User: How does a nanobody grip a largely helical surface where leucines and aromatic rings sit beside charged and polar groups? The target is a helix-turn-helix domain-containing protein from Gammaproteobacteria.

Target: MKHINSLSTTVSHLPGPQRLIRICEMLDLLNCSRTTLYRWVISGEFPAPKKRAGRTMGWTVTQYQQWLDNCC

Starting nanobody: QVQLVESGGGLVQAGGSLRLSCAASGFSSSGYTMNWFRRAPGKEREFVAAISGRRNNTFYTDSVQGRFTISRDHAKNTVSLQMNSLRPEDTAVYYCAALGIRRGRLHLYWGQGTRVTVSA

A model of the two together, with the target as the first chain:
Amino acid sequence: MKHINSLSTTVSHLPGPQRLIRICEMLDLLNCSRTTLYRWVISGEFPAPKKRAGRTMGWTVTQYQQWLDNCC
Amino acid sequence: QVQLVESGGGLVQAGGSLRLSCAASGFSSSGYTMNWFRRAPGKEREFVAAISGRRNNTFYTDSVQGRFTISRDHAKNTVSLQMNSLRPEDTAVYYCAALGIRRGRLHLYWGQGTRVTVSA
Repeated sequence: MKHINSLSTTVSHLPGPQRLIRICEMLDLLNCSRTTLYRWVISGEFPAPKKRAGRTMGWTVTQYQQWLDNCC
Repeated sequence: QVQLVESGGGLVQAGGSLRLSCAASGFSSSGYTMNWFRRAPGKEREFVAAISGRRNNTFYTDSVQGRFTISRDHAKNTVSLQMNSLRPEDTAVYYCAALGIRRGRLHLYWGQGTRVTVSA
């Protein structure tokens, strides 16, 4: 029972999954076109977004921070 | 030429407040997304807050949401981080970073950092 404190989809005070930066928000942060962001992703210059069932969901804050630390 | 210079760091007791400032010189920070990062002793640098260059939308890491406020003054070419309800866990060197695109090229500039120490 305790190990499964994960009934647990509702574990108190633990954050849920990382907030995702949606495509529109990332375009705003990068100040770039959708086409540019797509090209950066397929070229590997920008990290691939998280997907669920083939749908692009967005990027984690960790992805953004790691990219900033290593780009340029 | 291009510089970001952070200021406003110091020693403060838990529960206190500090206001950090980042002054940009050698370029106009308008249109740039301005970021605050921090690095605690023995840890990787982590994202704290951002304010987007075009729309001035703000983004915060979960641990500072509701306590920190990022703001921008275009006339002074500065970005600020108001830090309230400070905790010992907020102890870190705080860095400003400017991210922008000009003519299809990414430009990223980092400051040298300002130290914040929060004592119990």

Reply: It has to cover greasy side chains while giving polar groups partners to replace the water they lose. Each effect described here is computed from a modelled complex, so neither structures nor outcomes are measured. Numbering runs sequentially along each chain.

Initially, the binder's CDR1 and CDR2 loops meet target Asp28 and Leu29, CDR3 lies against target Trp40, Trp67 and Leu68, and the framework covers the target helix from Val61 to Asp69.

User: The first round mutates binder Ser52 to Thr and Ile101 to Thr. What happens?

Reply: Predicted binding is stronger, and this becomes the working design. In CDR2, Thr52 keeps serine's hydrogen bond to target Asp28 and adds contact with Leu29. In CDR3, Thr101 rests against target Cys32 and Trp40 as isoleucine does, but also hydrogen-bonds to the target's Leu30 backbone through both side chain and backbone. Threonine's pairing of methyl and hydroxyl may suit both places, though their contributions cannot be separated.

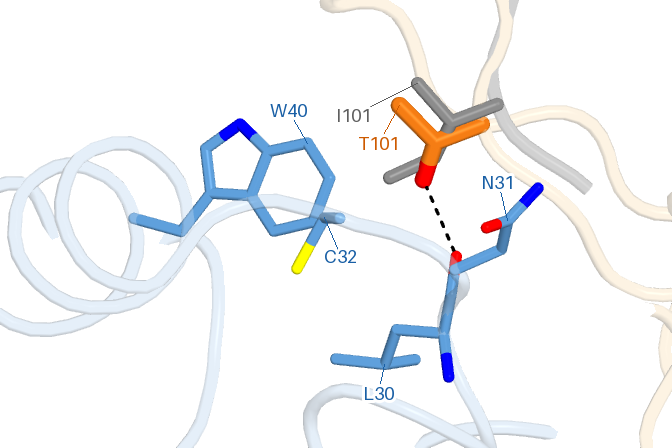
Ile101 to Thr, with the old binder overlaid on the new pose, shows the old side chain in gray, the new in orange, and target Leu30, Asn31, Cys32 and Trp40 in blue. Dashes in these pictures mark polar contacts in a single prediction; only those that persist from model to model count as bonds in the text.

User: What about Arg55 to His and Asn56 to Gly in CDR2?

Reply: The pair is predicted to be neutral, so the working design stays. His55 retains arginine's contact with target Asp28 and adds a hydrogen bond, perhaps offset by losing the positive charge. Binder position 56 has no stable partner either way.

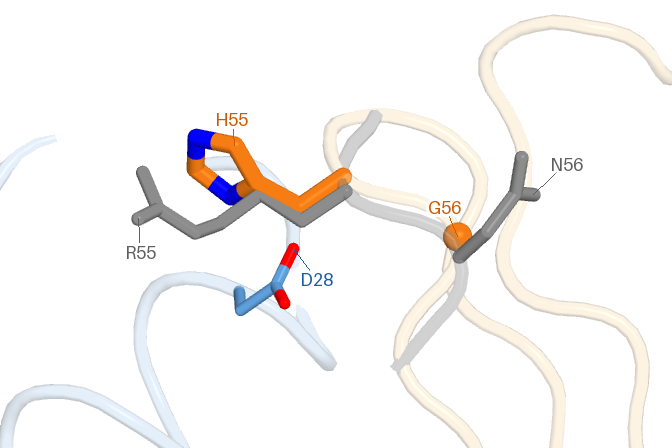
Arg55 to His and Asn56 to Gly are shown with target Asp28.

User: And Asn56 to Gly with Thr58 to Arg?

Reply: This ranks about the same and is not kept. Thr58 in CDR2 only grazes target Thr9, whereas Arg58 contacts target Lys2 and forms a backbone hydrogen bond with Asn5. Repulsion between arginine and lysine may cancel that gain. Binder position 56 remains uninvolved.

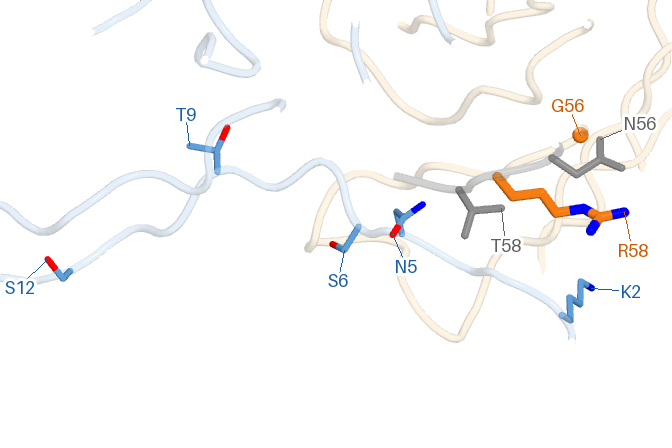
Thr58 to Arg and Asn56 to Gly appear with target Lys2, Asn5 and Thr9.

User: How do Phe59 to Tyr, Gly100 to Phe and Leu106 to His fare?

Reply: They give a poorer predicted binder and are dropped. Tyr59 in CDR2 still touches target Glu25 and Leu29, adding a hydrogen bond to Asp28. In CDR3, Phe100 loses glycine's faint contact with target Leu30, while His106 keeps target Trp40 and Trp67 and reaches Cys71. An unpartnered phenyl ring or a polar histidine in a greasy patch could be costly, but the contacts identify no culprit.

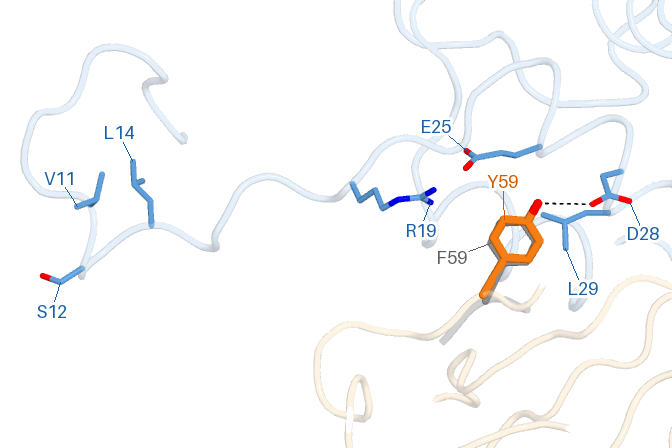
Phe59 to Tyr is drawn with target Arg19, Glu25, Asp28 and Leu29.

User: What comes of Gly31 to Ala, Arg54 to Gly and Asn57 to Asp?

Reply: Predicted binding is much weaker, so none is retained. Binder Ala31 in CDR1 preserves a backbone hydrogen bond to target Asn31, but Gly54 in CDR2 loses arginine's bond to that residue. Asp57 replaces a hydrogen bond to target Asp28 with a nearby negative charge. The lost bonds and the repulsion are plausible causes.

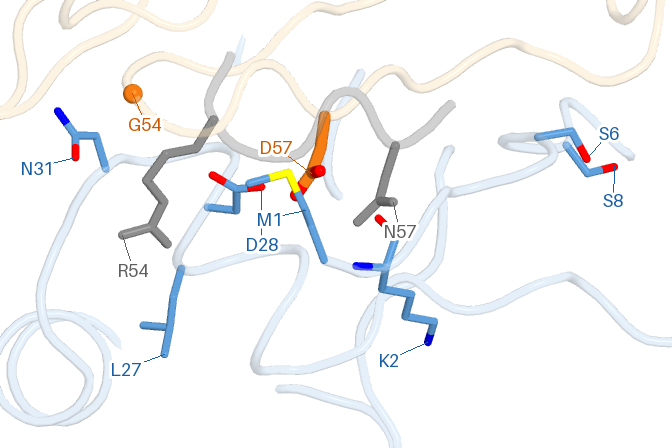
Asn57 to Asp and Arg54 to Gly are shown with target Asp28 and Asn31.

User: Leu99 to Thr and Gly104 to Arg, both in CDR3?

Reply: This round ranks lower, leaving the working design unchanged. Leu99 spans target Leu30, Tyr64, Trp67 and Leu68, of which the smaller threonine reaches only Leu68. Gly104 lightly brushes target Arg39 and Trp40, whereas Arg104 brings a like charge near Arg39. Both thinner packing and repulsion probably hurt.

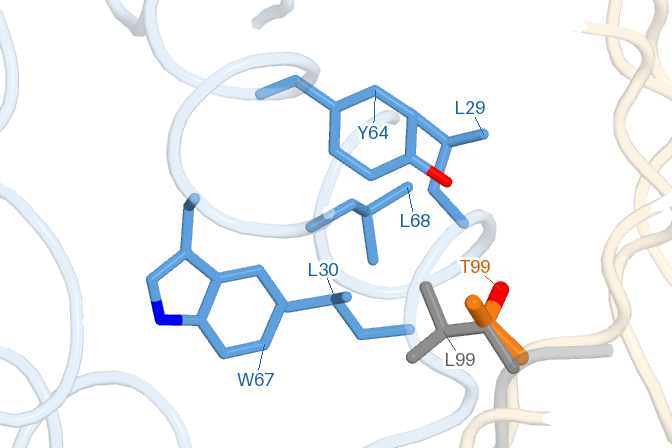
Leu99 to Thr appears among target Leu30, Tyr64, Trp67 and Leu68.

User: What about Asn35 to Arg with Leu106 to Tyr?

Reply: The pair is predicted to be strongly deleterious and is discarded. Beforehand, Asn35 in CDR1 hydrogen-bonds to target Tyr64, and binder Leu106 lies against target Trp40 and Trp67. The mutant cannot be placed reliably, so crowding by the larger side chains is only a guess.

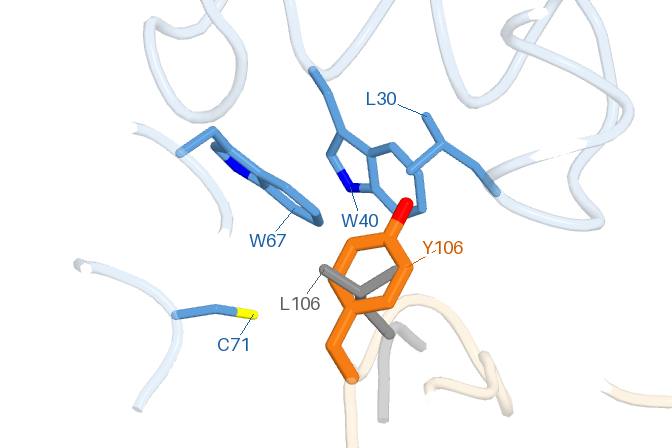
Leu106 to Tyr is drawn with target Leu30, Trp40, Trp67 and Cys71.

User: And Asn56 to Asp with Thr101 to Val?

Reply: Predicted binding weakens, and neither is kept. Valine resembles threonine in shape but lacks its hydroxyl. Both hydrogen bonds to target Leu30 disappear, the binder shifts, and Val101 merely skims target Leu30, Asn31 and Trp40. Since binder position 56 still has no lasting contact, the missing hydroxyl is the likelier cause.

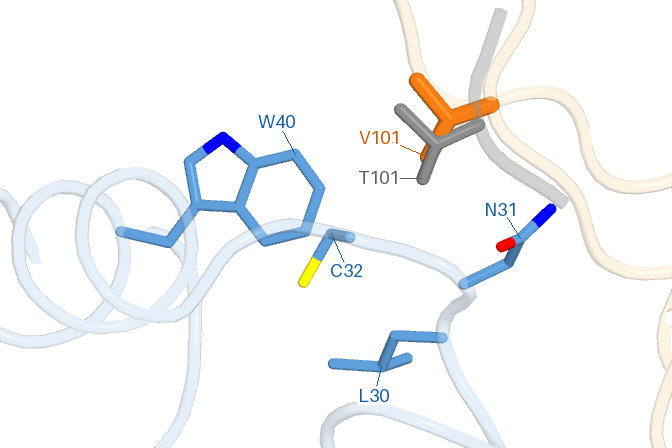
Thr101 to Val, with the old binder overlaid on the new pose, is shown beside target Leu30, Asn31, Cys32 and Trp40.

User: How about Arg55 to His, Leu99 to Phe and Leu106 to Pro?

Reply: This is a better predicted binder and becomes the working design. His55 touches target Asp28, as arginine does. Phe99 keeps target Leu30, Trp67 and Leu68 but gives up Tyr64, while Pro106 keeps target Trp40 and trades Trp67 for Cys71 and Cys72. The aromatic ring may fill the hydrophobic patch better, and proline may stiffen CDR3. His55 belongs to an earlier neutral pair, which points toward the CDR3 mutations without isolating either.

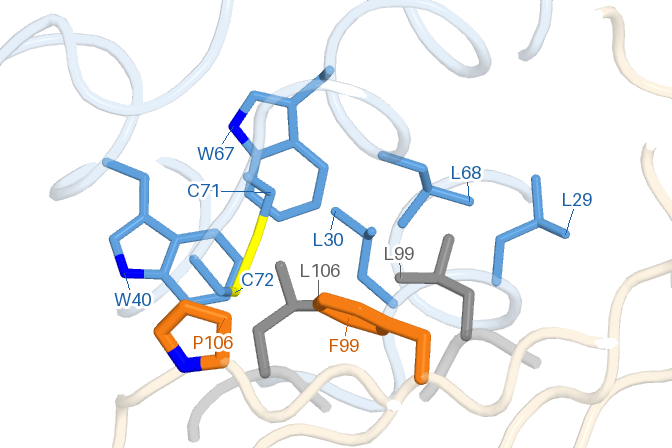
Leu99 to Phe and Leu106 to Pro appear with target Leu30, Trp40, Trp67, Leu68, Cys71 and Cys72.

User: What do Asn56 to Gly and Thr58 to Arg do in this background?

Reply: Predicted binding is again essentially unchanged, and they are left out. Thr58 grazes target Ile4 and Asn5, while neither Arg58 nor Gly56 finds a consistent partner. Binder Trp110 gains contact with target Leu68, to no evident benefit.

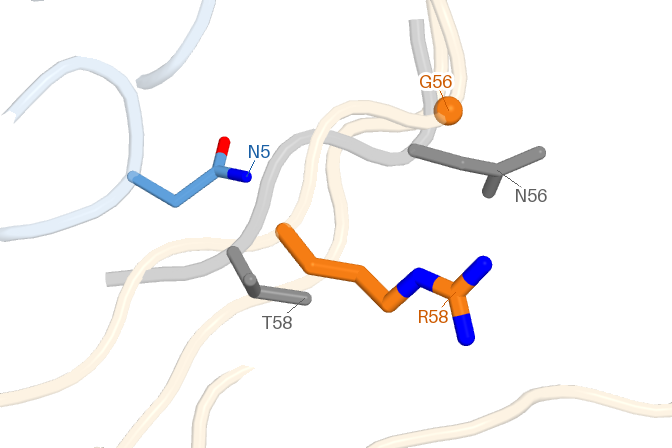
Thr58 to Arg and Asn56 to Gly are shown with target Asn5.

User: And Asn56 to Gly with Gly100 to Thr?

Reply: The result ranks level with the working design, which stays. Thr100 replaces glycine's slight touch on target Leu30 with a hydrogen bond to target Asn31, while Gly56 remains free. Binder Thr101 regains its backbone bond to target Leu30. However, binder Thr33 loses a bond to the target's Asp28 backbone and Pro106 loses target Cys71, so gains and losses may balance.

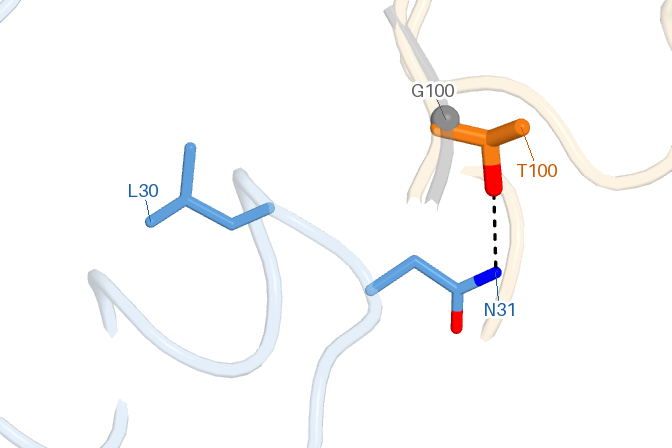
Gly100 to Thr is drawn with target Leu30 and Asn31.

User: What about Ser29 to Ala, Gly53 to Ala and Gly100 to Thr?

Reply: Together they are predicted to be beneficial, and all enter the working design. Thr100 again bonds to target Asn31, with the same gain at binder Thr101 and loss at Thr33, but now Pro106 keeps target Cys71. Binder Ala29 in CDR1, like serine, has no steady partner, while Ala53 in CDR2 newly brushes target Asn31. Given the previous round, the alanines may help by steadying the loops, although their contacts explain little.

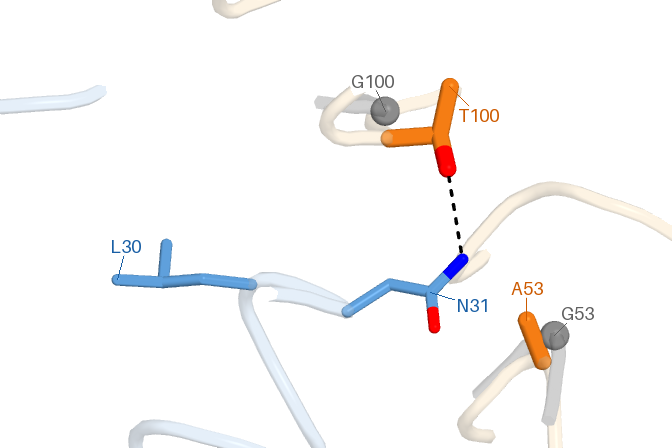
Gly100 to Thr and Gly53 to Ala appear with target Leu30 and Asn31.

User: How do His55 to Leu and Leu108 to Tyr compare?

Reply: They rank lower and are set aside. Leu55 still touches target Asp28 but cannot make the hydrogen bond that histidine has in the working design. In CDR3, Tyr108 keeps target Cys71 and Cys72 and bonds to the Cys71 backbone, yet loses Leu68. Binder Pro106 loses both cysteines as Trp110 picks up target Cys72, suggesting that the larger ring disturbs nearby packing.

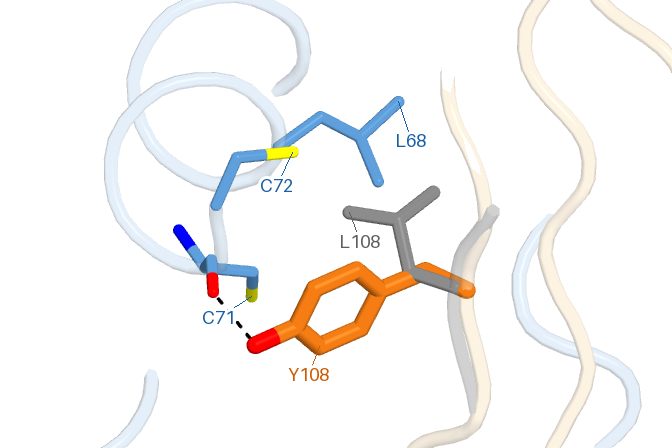
Leu108 to Tyr is shown with target Leu68, Cys71 and Cys72.

User: Asn57 to Ser with Thr100 to Val?

Reply: The pair is predicted to be deleterious and is not adopted. Ser57 preserves the hydrogen bond to target Asp28. Val100 touches target Asn31 without threonine's hydrogen bond, while binder Thr101 loses its backbone bond to target Leu30 and Pro106 loses target Cys71. The hydroxyl may help position CDR3, though a cost from serine cannot be excluded.

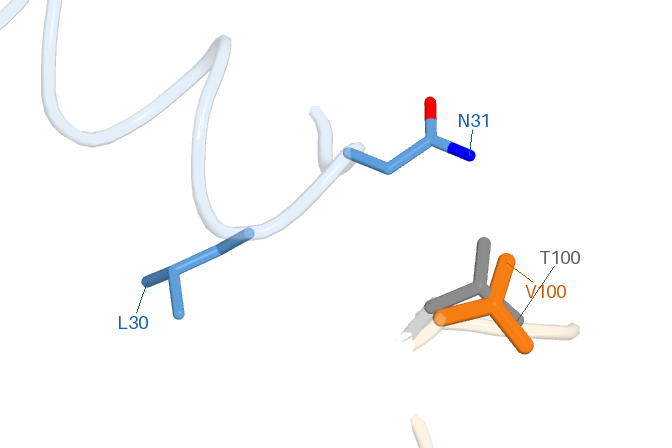
Thr100 to Val is drawn with target Leu30 and Asn31.

User: What follows from Ala50 to Phe, Phe59 to Tyr and Leu108 to Tyr?

Reply: This is a far poorer predicted binder, so the working design stands. In CDR2, Ala50 hardly reaches target Leu29, whereas Phe50 presses on both Leu29 and Tyr64. Binder residue 59 moves from target Glu25 and Leu29 to Arg19 and Val61, possibly displaced by that new ring. Tyr108 again exchanges target Leu68 for a bond to the Cys71 backbone, and Pro106 loses target Cys72.

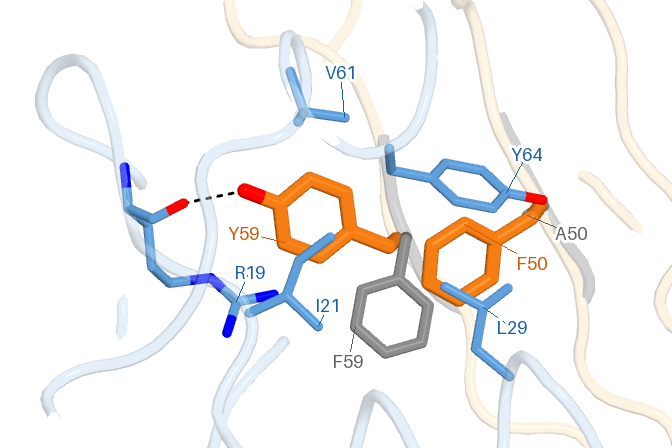
Phe59 to Tyr and Ala50 to Phe, with the old binder overlaid on the new pose, appear with target Arg19, Leu29, Val61 and Tyr64.

User: And Thr52 to Gln, Arg54 to His and Gly104 to Tyr?

Reply: The design ranks far lower and is dropped. In the working design, Thr52 hydrogen-bonds to target Asp28, Arg54 to target Asn31, and the Gly104 backbone to target Arg39 and Trp40. The mutations may disrupt these bonds, but without a trustworthy model of the new complex the cause stays open.

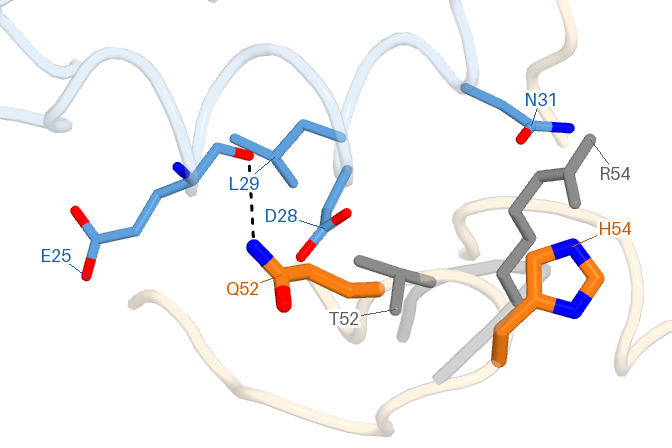
Thr52 to Gln and Arg54 to His are shown with target Glu25, Asp28, Leu29 and Asn31.

User: What about Gly31 to Asn, Asn35 to Met and Ala50 to Tyr?

Reply: Predicted binding is far weaker, and none is carried forward. Binder position 31 only grazes target Asn31, before and after. Met35 contacts target Tyr64 and Leu68 but forfeits the hydrogen bond to Tyr64, a residue that binder Phe47 also loses. Tyr50 bonds to target Glu25 and lies against Leu29, while binder Phe59 leaves both for target Arg19 and Val61. This repeated shift suggests crowding at position 50. A new backbone bond from binder Arg45 to target Gln65 apparently cannot compensate.

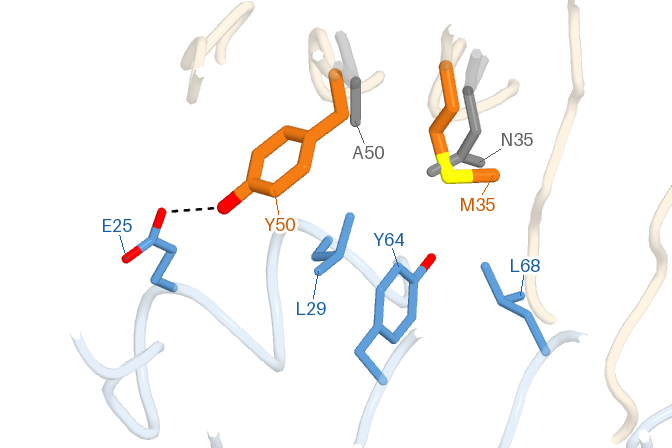
Asn35 to Met and Ala50 to Tyr appear with target Glu25, Leu29, Tyr64 and Leu68.

User: Which design ranks highest overall?

Reply: The working design from round twelve, a far better predicted binder than the start, with a confidently modelled interface. It carries Ser29 to Ala, Ser52 to Thr, Gly53 to Ala, Arg55 to His, Leu99 to Phe, Gly100 to Thr, Ile101 to Thr and Leu106 to Pro.

Final nanobody: QVQLVESGGGLVQAGGSLRLSCAASGFSASGYTMNWFRRAPGKEREFVAAITARHNNTFYTDSVQGRFTISRDHAKNTVSLQMNSLRPEDTAVYYCAAFTTRRGRPHLYWGQGTRVTVSA

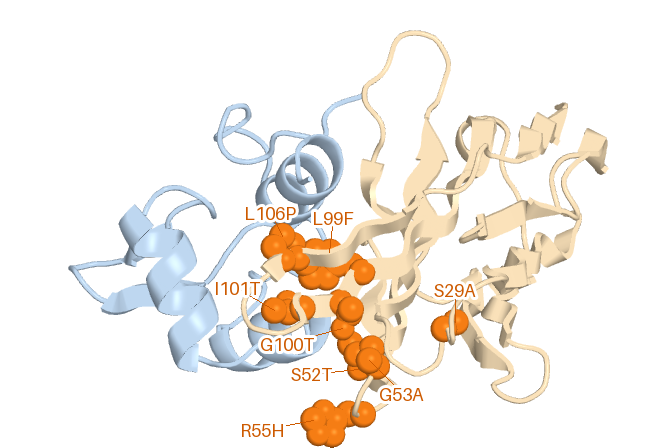
The whole final complex shows the target in pale blue and the binder in pale orange, with side chains that differ from the start as orange spheres.

User: So what does this target want from a binder?

Reply: The predictions favor hydrogen bonding along its polar edge: binder Thr52, His55 and Asn57 around target Asp28, binder Arg54 and Thr100 at target Asn31, Thr101 at the target's Leu30 backbone, and Asn35 at target Tyr64.

They also favor nonpolar cover, with binder Phe99, Pro106 and Leu108 over target Leu30, Trp40, Trp67, Leu68 and the terminal cysteines, and binder Phe59 on target Leu29. Framework Phe37, Phe47 and Trp110 line the target's last helix, where binder Arg45 forms a salt bridge with target Asp69.

Because mutations come in groups, the cautions are inferences. The predictions favor keeping binder positions 50 and 104 small, preserving the hydroxyls at 100 and 101, and avoiding longer side chains at 35, tyrosine at 108, and like charges beside target Asp28 or Arg39.